The target is a 7-alpha-hydroxysteroid dehydrogenase family protein from Ancylostoma caninum.

Target sequence: MDWNPLFLQNSLTHVSKLSIPFQVNNAGGAFRSENGSLKMDAGMDVLEKTLQLNLYSVVEMIQLARPHLVKSKGEIINISSIAGQPVAFARTAFYAMSKAALDQFTRAAAIDLIAEGVRVNSVSPGAVVTRFGQNMGFTDELAEKMYQFYSTNRAALPAGKVGEPSDIANVIAFLADRSQSSYIVGQTIIADGGTTLVLASNATDFLGLTSKQ

Starting minibinder sequence: PSKFKYFSFYNPEGGYIIMLKIAKGGYAFSIFFNSGIMNEKEIKEQKEAVERLRKRIEKYSPELSPEVRASAEAFLEIYEELAKIYERRLRRRR

Predicted complex (target, then binder):
Amino acid sequence: MDWNPLFLQNSLTHVSKLSIPFQVNNAGGAFRSENGSLKMDAGMDVLEKTLQLNLYSVVEMIQLARPHLVKSKGEIINISSIAGQPVAFARTAFYAMSKAALDQFTRAAAIDLIAEGVRVNSVSPGAVVTRFGQNMGFTDELAEKMYQFYSTNRAALPAGKVGEPSDIANVIAFLADRSQSSYIVGQTIIADGGTTLVLASNATDFLGLTSKQ
Amino acid sequence: PSKFKYFSFYNPEGGYIIMLKIAKGGYAFSIFFNSGIMNEKEIKEQKEAVERLRKRIEKYSPELSPEVRASAEAFLEIYEELAKIYERRLRRRR
Repeated sequence: MDWNPLFLQNSLTHVSKLSIPFQVNNAGGAFRSENGSLKMDAGMDVLEKTLQLNLYSVVEMIQLARPHLVKSKGEIINISSIAGQPVAFARTAFYAMSKAALDQFTRAAAIDLIAEGVRVNSVSPGAVVTRFGQNMGFTDELAEKMYQFYSTNRAALPAGKVGEPSDIANVIAFLADRSQSSYIVGQTIIADGGTTLVLASNATDFLGLTSKQ
Repeated sequence: PSKFKYFSFYNPEGGYIIMLKIAKGGYAFSIFFNSGIMNEKEIKEQKEAVERLRKRIEKYSPELSPEVRASAEAFLEIYEELAKIYERRLRRRR
């Protein structure tokens, strides 16, 4: 049923049976060099793998879906990341590169596809809490410590809490709802609790001048 | 070279199509939702599609890095919440 690319293409012929289809694309890959690095000193093979997974896969999935979405006048929503924004993510440079490239592809594809009645937009999440830590070896205590950190360090996360999966799902549903978002084309919606708006020099209380007794 | 395995799941009577590319070290997937009017059968099958995707990713989970596993779990939870949004929309239309 689902063994090879030809079967995938045959499955796509059924998109037109959806009354108002929308495609949500996500890719999650982070590759480490032999020394465990995700930084710019990781090898070119790490960069290539990161681009192949996070960018090329999404482009390919959109290309395969395009004739069907055009026929049905559907929507495309890409899941990007705040790492793709013009902010520095030195610890994950190749990941950040892949998401920035995806954001530019979103803009270019949006212009091509709007002429055929298909909208393309993106959401860029910041930090989002999941069950992964509870289910994959993190204790509830560790997860609570991470939440406590963000709730007490508003310079890192101005909203004072980590986002939830529903926060991102609501943005996706809004972007997919043409009755409410039809004039939004080629945009990336940042959903990060304000994280990317913080300038560290403005948020730093280095002299204790704002401290309270 | 073929670094990805491809899977697709569809319901010929409605609701969803999933494309999944998965390899050692990572995944990429698309899911198609229907934002129009759906009946209860279509919504149930859309929920089942998310669960099938979860099971496939869990099969490959031991080969994924911790960062990739965390990303996959976050995305699966987002898809679960998205399915709940469309279920609530059906209930309001009834």

All structures and effects are computed rather than measured, with each effect drawn from a comparison of predicted interfaces.

## Variant 1: Lys24Arg

Lys24 sits in a binder loop and only grazes target Phe31. The Lys24Arg form is predicted to grip the target about as tightly as the starting design, which remains the baseline. Arginine finds no lasting partner, so the exchange of positive side chains probably matters little here.

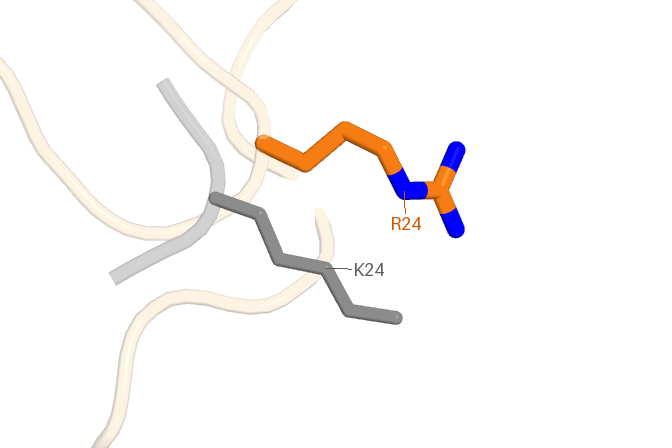
Lys24Arg, with the old side chain gray and the new one orange; target residues, blue in other close-ups, are too distant to appear. Dashes in these pictures mark polar contacts in a single prediction; the text counts only contacts that most of the models share.

## Variant 2: Lys24Met + Phe33Leu

Another mutation of Lys24 accompanies one in the binder's third strand, where Phe33 rests against target Phe22 and shares a backbone hydrogen bond with it. According to the model, the pair likely has little effect on binding, and neither is kept. Leu33 preserves those contacts and Met24 reaches target Lys49, while binder Phe4 leaves target Leu53. The mutations could each be neutral or could offset one another.

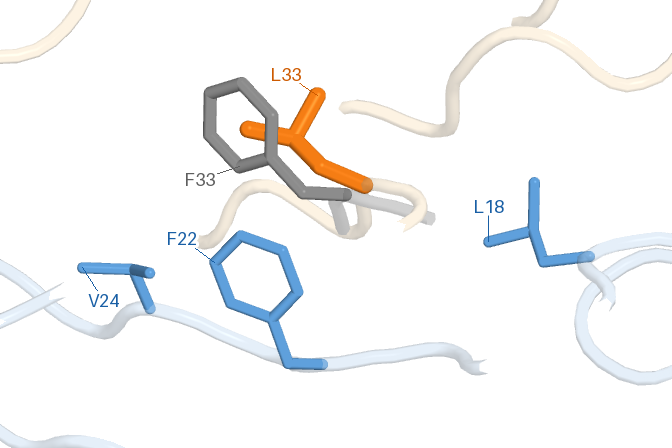
Phe33Leu beside target Leu18, Phe22 and Val24.

## Variant 3: Ala70Phe

Ala70, in the binder's second helix, has no consistent contact with the target. In a word, the prediction for Ala70Phe is neutral, and alanine stays. The ring reaches target Thr130 and Phe138, showing that added contact need not improve a modelled interface.

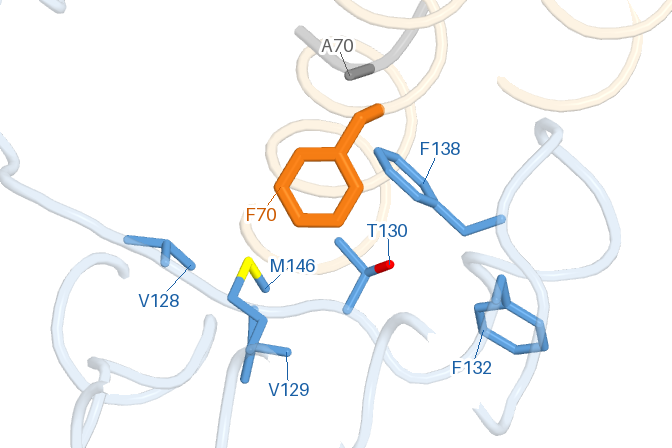
Ala70Phe with nearby target residues, including Thr130, Phe132 and Phe138.

## Variant 4: Phe7Lys + Glu77Tyr

Phe7 in the binder's first strand touches target Asp2. Glu77 in its second helix lies against target Thr130, Arg131 and Pro165, forming a salt bridge with the arginine. Taken together, Phe7Lys + Glu77Tyr leaves predicted binding about the same, and the baseline stands. Lys7 has no stable partner, while Tyr77 keeps the same neighbours and hydrogen-bonds to Arg131. The salt bridge appears dispensable in this combination.

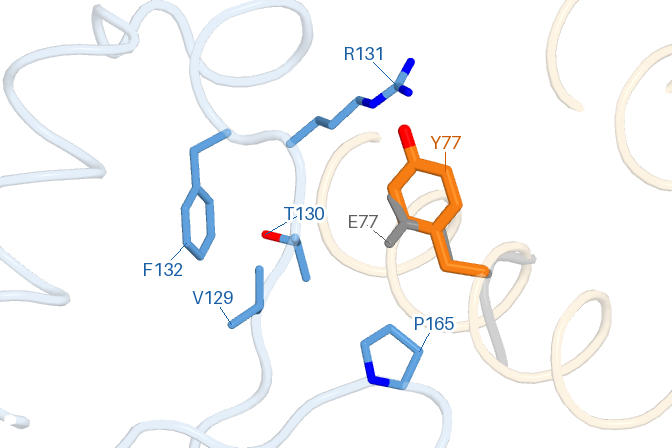
Glu77Tyr near target Thr130, Arg131 and Pro165.

## Variant 5: Glu73His + Glu81Asp

Along the binder's second helix, Glu73 meets target Phe132, and Glu81 meets target Pro165 and Ser166. The Glu73His + Glu81Asp form is expected to hold the target about as tightly as the baseline and is not adopted. Both replacements keep their neighbours. Asp81 adds a salt bridge to target Arg131 and a hydrogen bond to the Ser166 backbone, but competition from water may leave these bonds little net value.

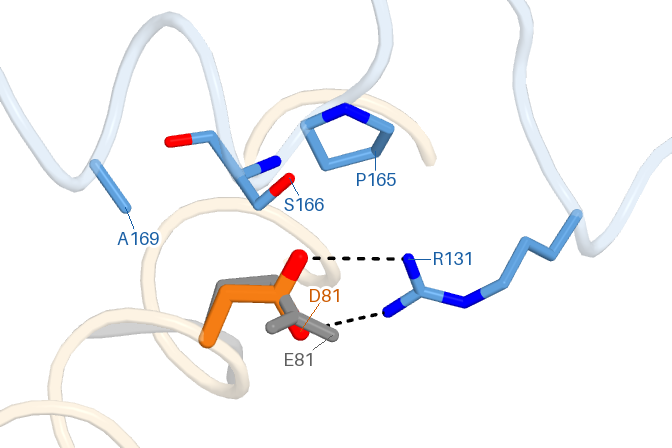
Glu81Asp with target Arg131, Pro165, Ser166 and Ala169.

## Variant 6: Arg56Met + Arg89Ile

Arg56 in the binder's first helix brushes target Asp2, while Arg89 in the second just reaches target Ala173 and Asp177. The model suggests that Arg56Met + Arg89Ile makes little difference to binding, so both arginines stay. Neither replacement settles against the target. Although the arginines lie near acidic groups, they seem too peripheral to contribute much.

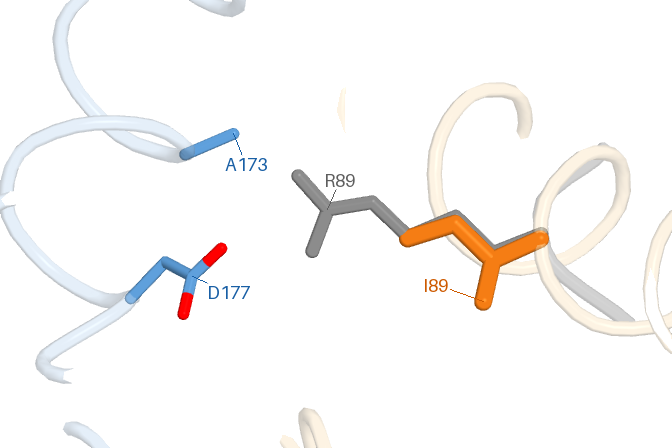
Arg89Ile near target Ala173 and Asp177.

## Variant 7: Ser30Glu

Ser30, midway along the binder's third strand, hydrogen-bonds to target Gln23 and Asn25 and touches Met61. The computed verdict on Ser30Glu is much worse, and it is discarded.

Glutamate still contacts Asn25 and Met61, but the hydrogen bonds disappear and the binder shifts, losing the salt bridge from its Lys21 to target Glu60. A site that accommodates a small hydroxyl group probably has neither the room nor the countercharge for a carboxylate.

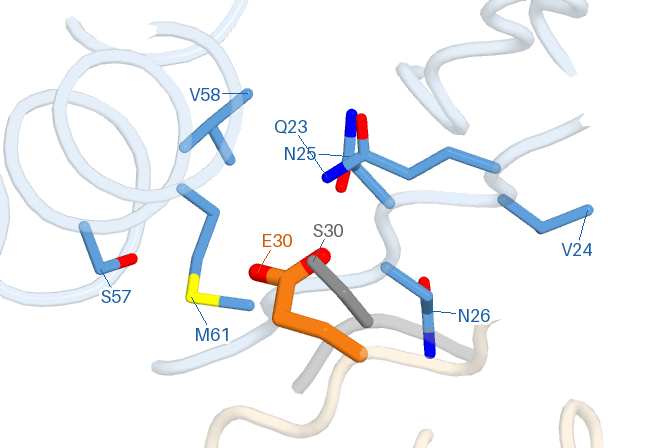
Ser30Glu among target residues including Gln23, Asn25 and Met61.

## Variant 8: Ile78Arg + Leu82Val

On the binder's second helix, Ile78 contacts target Pro165, Ile168 and Ala169, and Leu82 contacts target Phe22, Ala169, Ile172 and Ala173. As for Ile78Arg + Leu82Val, it severely hurts predicted binding and is dropped.

Arg78 exchanges Ala169 for target Pro125, while the shorter Val82 no longer reaches Phe22 or Ala173. Placing a charge in a nonpolar patch and thinning the packing could both be costly, although their shares cannot be separated.

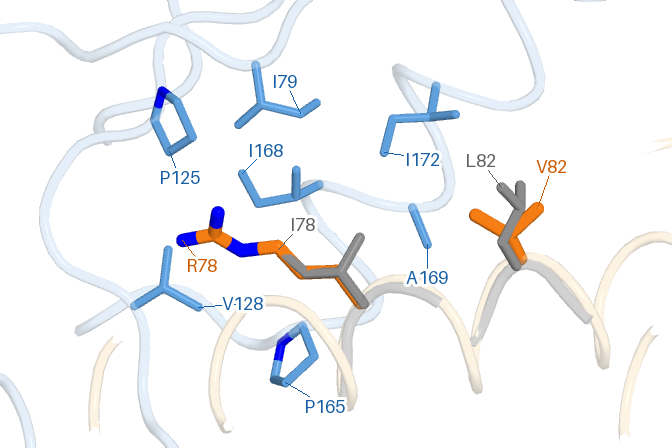
Ile78Arg + Leu82Val facing target residues including Pro125, Pro165, Ile168, Ala169 and Ile172.

## Variant 9: Tyr6Leu

Tyr6, in the binder's first strand, leans on target Pro5. The Tyr6Leu form has about the same predicted grip as the baseline, and tyrosine is retained. Leucine touches target Trp3 instead, so one modest nonpolar contact may be substituting for another.

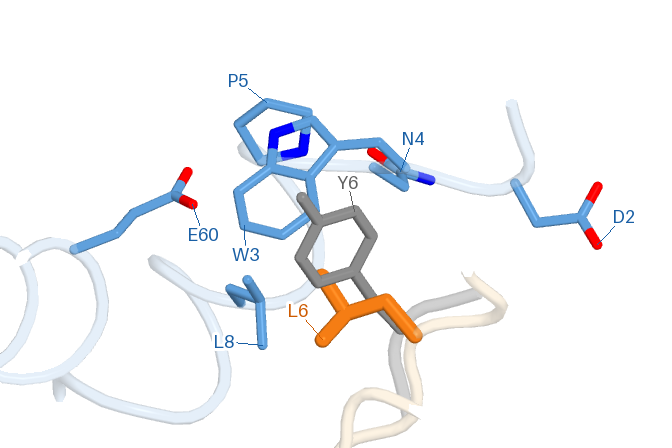
Tyr6Leu near target residues including Trp3, Pro5 and Leu8.

## Variant 10: Phe32Tyr + Arg54Asp

Phe32 of the binder's third strand nestles among target Leu12, Val15, Gln23, Ala65 and Leu69. Arg54, in its first helix, lies near the similarly charged target Arg131. Judging from the model, Phe32Tyr + Arg54Asp likely diminishes binding greatly, and the pair is rejected.

The binder can no longer be placed reliably, so its new contacts are unknown. Burying a hydroxyl in a largely hydrophobic pocket is a plausible cause, but the charge reversal cannot be excluded.

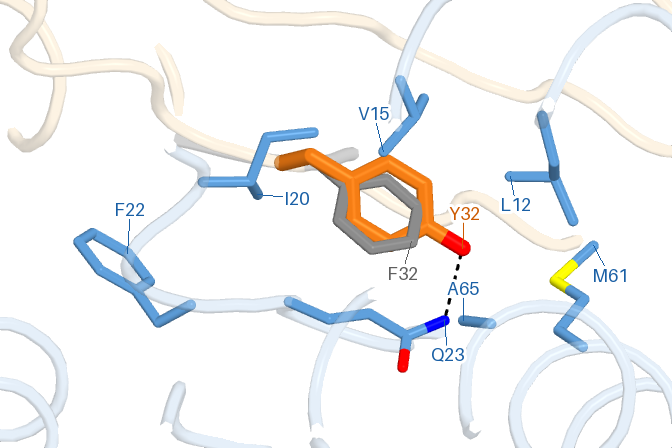
Phe32Tyr with target residues including Leu12, Val15, Gln23 and Ala65.

## Variant 11: Phe33Leu

Binder Phe33, which meets target Phe22 through packing and a backbone hydrogen bond, now changes alone. In a word, the prediction for Phe33Leu is better, and this variant becomes the baseline.

Leucine keeps the same interactions. Elsewhere, hydrogen bonds appear from the binder's Pro12 backbone to target Lys17 and from binder Lys21 to target Ser57, though the latter also occurs in neutral variants. The local contacts do not explain the gain; perhaps the smaller side chain lets the strand settle more comfortably. Lys24Met may have masked this benefit in variant 2.

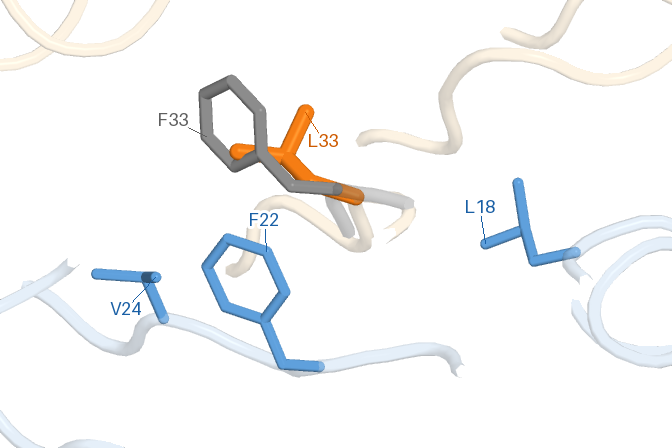
Phe33Leu with target Leu18, Phe22 and Val24.

## Variant 12: Tyr27Val

Tyr27, early in the binder's third strand, lies against target Gly28, and their backbones are hydrogen-bonded. Turning to Tyr27Val, it hurts predicted binding and is not kept. The backbone bond survives, but residue 27 no longer packs against the glycine. A broad ring probably covers this stretch of target backbone better than a short, branched side chain can.

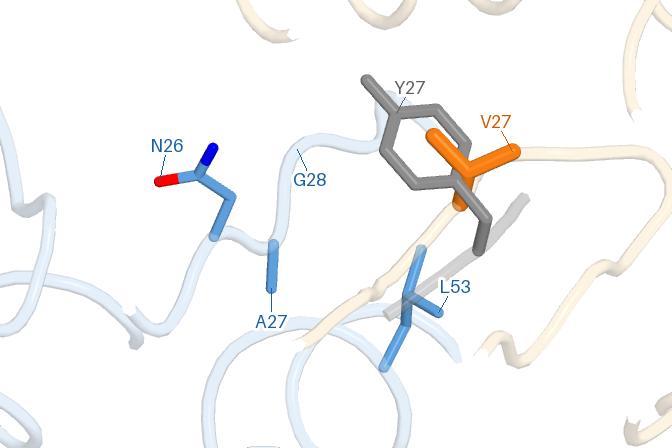
Tyr27Val beside target Asn26, Ala27, Gly28 and Leu53.

## Variant 13: Lys21Ala + Leu33Ile

Lys21, in the binder's second strand, hydrogen-bonds to target Ser57 and forms a salt bridge with Glu60, while binder Leu33 adjoins target Phe22. The Lys21Ala + Leu33Ile form is predicted to grip far less tightly, so the baseline stands.

Ala21 loses the lysine's interactions, whereas Ile33 keeps its contacts with Phe22. This points toward the missing lysine, although isoleucine's different branching may also matter at a position already sensitive to shape.

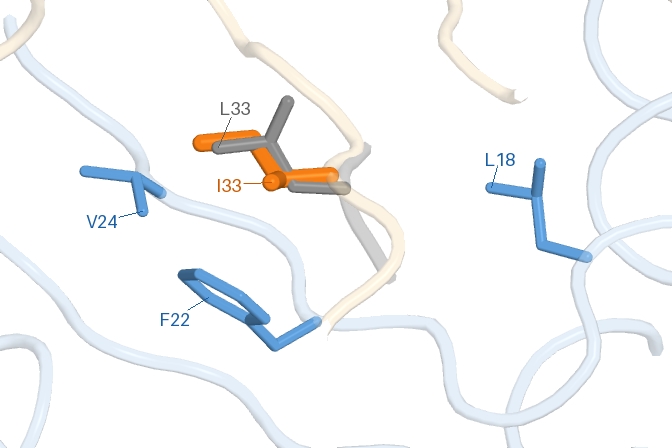
Leu33Ile next to target Leu18, Phe22 and Val24.

## Variant 14: Gly25Asp + Tyr79Phe

Gly25 in a binder loop scarcely reaches target Phe31, and Tyr79 in the second helix rests on target Val24. The model indicates that Gly25Asp + Tyr79Phe likely enhances binding, and both join Phe33Leu in the baseline.

Asp25 packs against Phe31 and forms a salt bridge with target Lys49. Phe79 keeps the Val24 contact without a hydroxyl. The gain could come from the new charge pair, the more hydrophobic ring, or both.

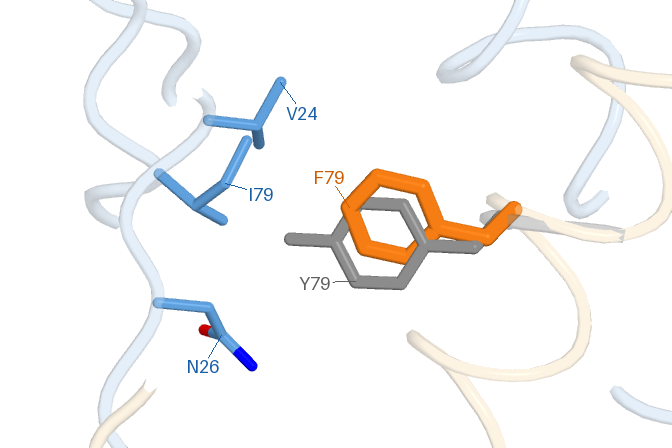
Tyr79Phe with target Val24, Asn26 and Ile79.

## Variant 15: Asp25Leu

The binder's newly acquired Asp25 touches target Phe31 and pairs with target Lys49. Summed up in a word, the predicted result of Asp25Leu is worse, and aspartate stays. Leucine maintains the Phe31 contact but cannot form the salt bridge. Since binder Phe79 is unchanged, the comparison suggests that charge pairing serves this loop better than nonpolar packing alone.

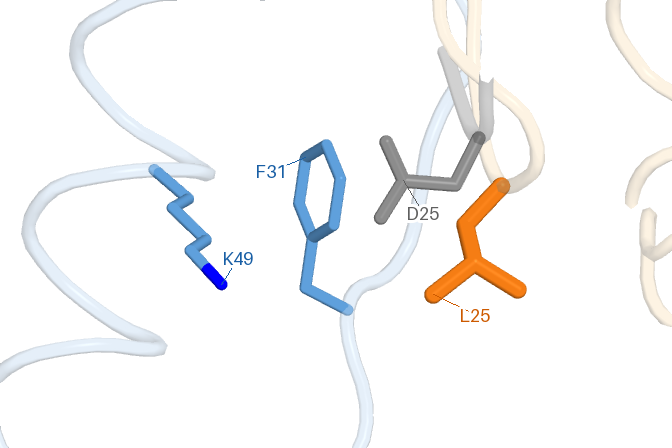
Asp25Leu near target Phe31 and Lys49.

## Variant 16: Tyr10Ile

Tyr10 in the binder's first strand lies against target Ser11 and His14. In the case of Tyr10Ile, predicted binding hardly changes, and the mutation is not carried forward. Isoleucine touches the same residues, which suggests that this site does not require an aromatic ring.

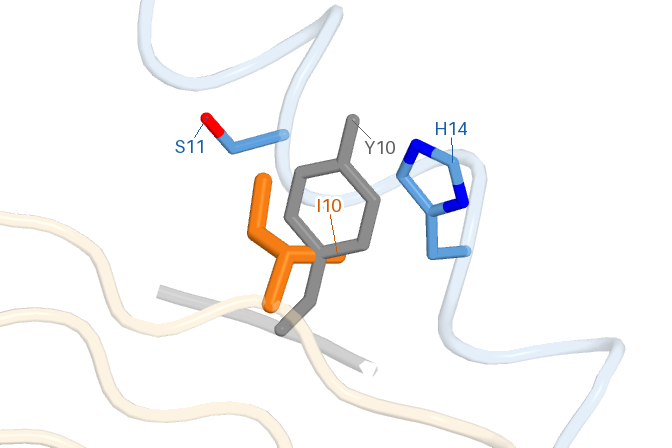
Tyr10Ile beside target Ser11 and His14.

## Variant 17: Tyr6Met

In the present baseline, binder Tyr6 spreads across target Trp3, Asn4, Pro5 and Leu8. The Tyr6Met form is expected to grip the target less tightly and is set aside.

Methionine retains only the Trp3 contact. Leucine made that same contact without penalty in variant 9, but against a baseline whose tyrosine touched only Pro5. The ring now appears more fully engaged, which may explain the greater cost of removing it.

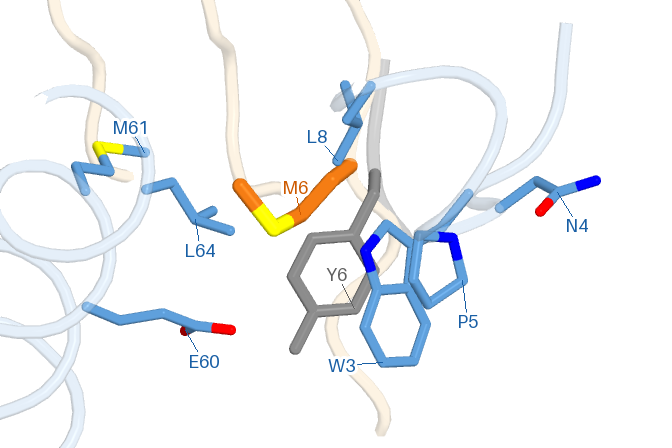
Tyr6Met with target residues including Trp3, Asn4, Pro5 and Leu8.

## What the predictions favor

The best design carries Gly25Asp + Phe33Leu + Tyr79Phe. It is predicted to bind far better than the starting design, and its interface is modelled with confidence.

Final sequence: PSKFKYFSFYNPEGGYIIMLKIAKDGYAFSIFLNSGIMNEKEIKEQKEAVERLRKRIEKYSPELSPEVRASAEAFLEIFEELAKIYERRLRRRR

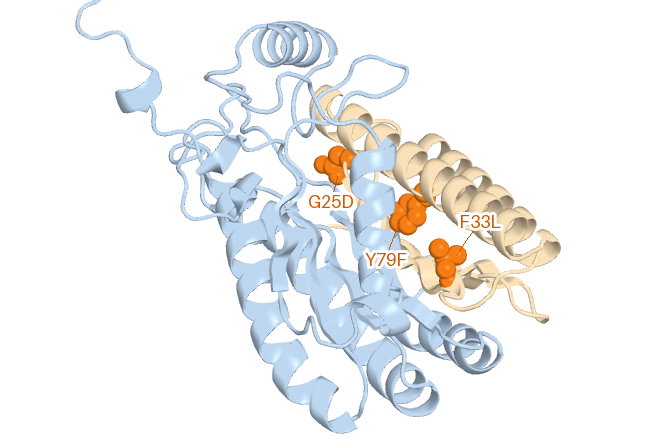
The final complex, with the target pale blue, the binder pale orange and the side chains of Gly25Asp, Phe33Leu and Tyr79Phe as orange spheres.

The predictions favor a binder whose third strand pairs, backbone to backbone, with the target strand from Phe22 to Gly28. Along that binder strand they prefer a broad ring at 27, a small hydrogen-bonding serine at 30 and leucine at 33, with Phe32 filling the hydrophobic pocket by target Leu12 and Leu69. The binder's second helix supplies further nonpolar packing through Ile78, Phe79 and Leu82, and its first strand is best left with Tyr6 where that ring covers the target's N-terminal residues.

Around this core, the favored charges are binder Lys21 opposite target Glu60 and binder Asp25 opposite target Lys49. The substitutions tried at binder positions 7, 10, 56, 70, 73, 77, 81 and 89 bring little predicted change, even when they add contacts. The models argue against a long acidic side chain at 30, valine at 27 and leucine in place of the charge at 25. On the less direct evidence of paired mutations, they also discourage removing Lys21, adding polarity at 32 or 78, and shortening Leu82.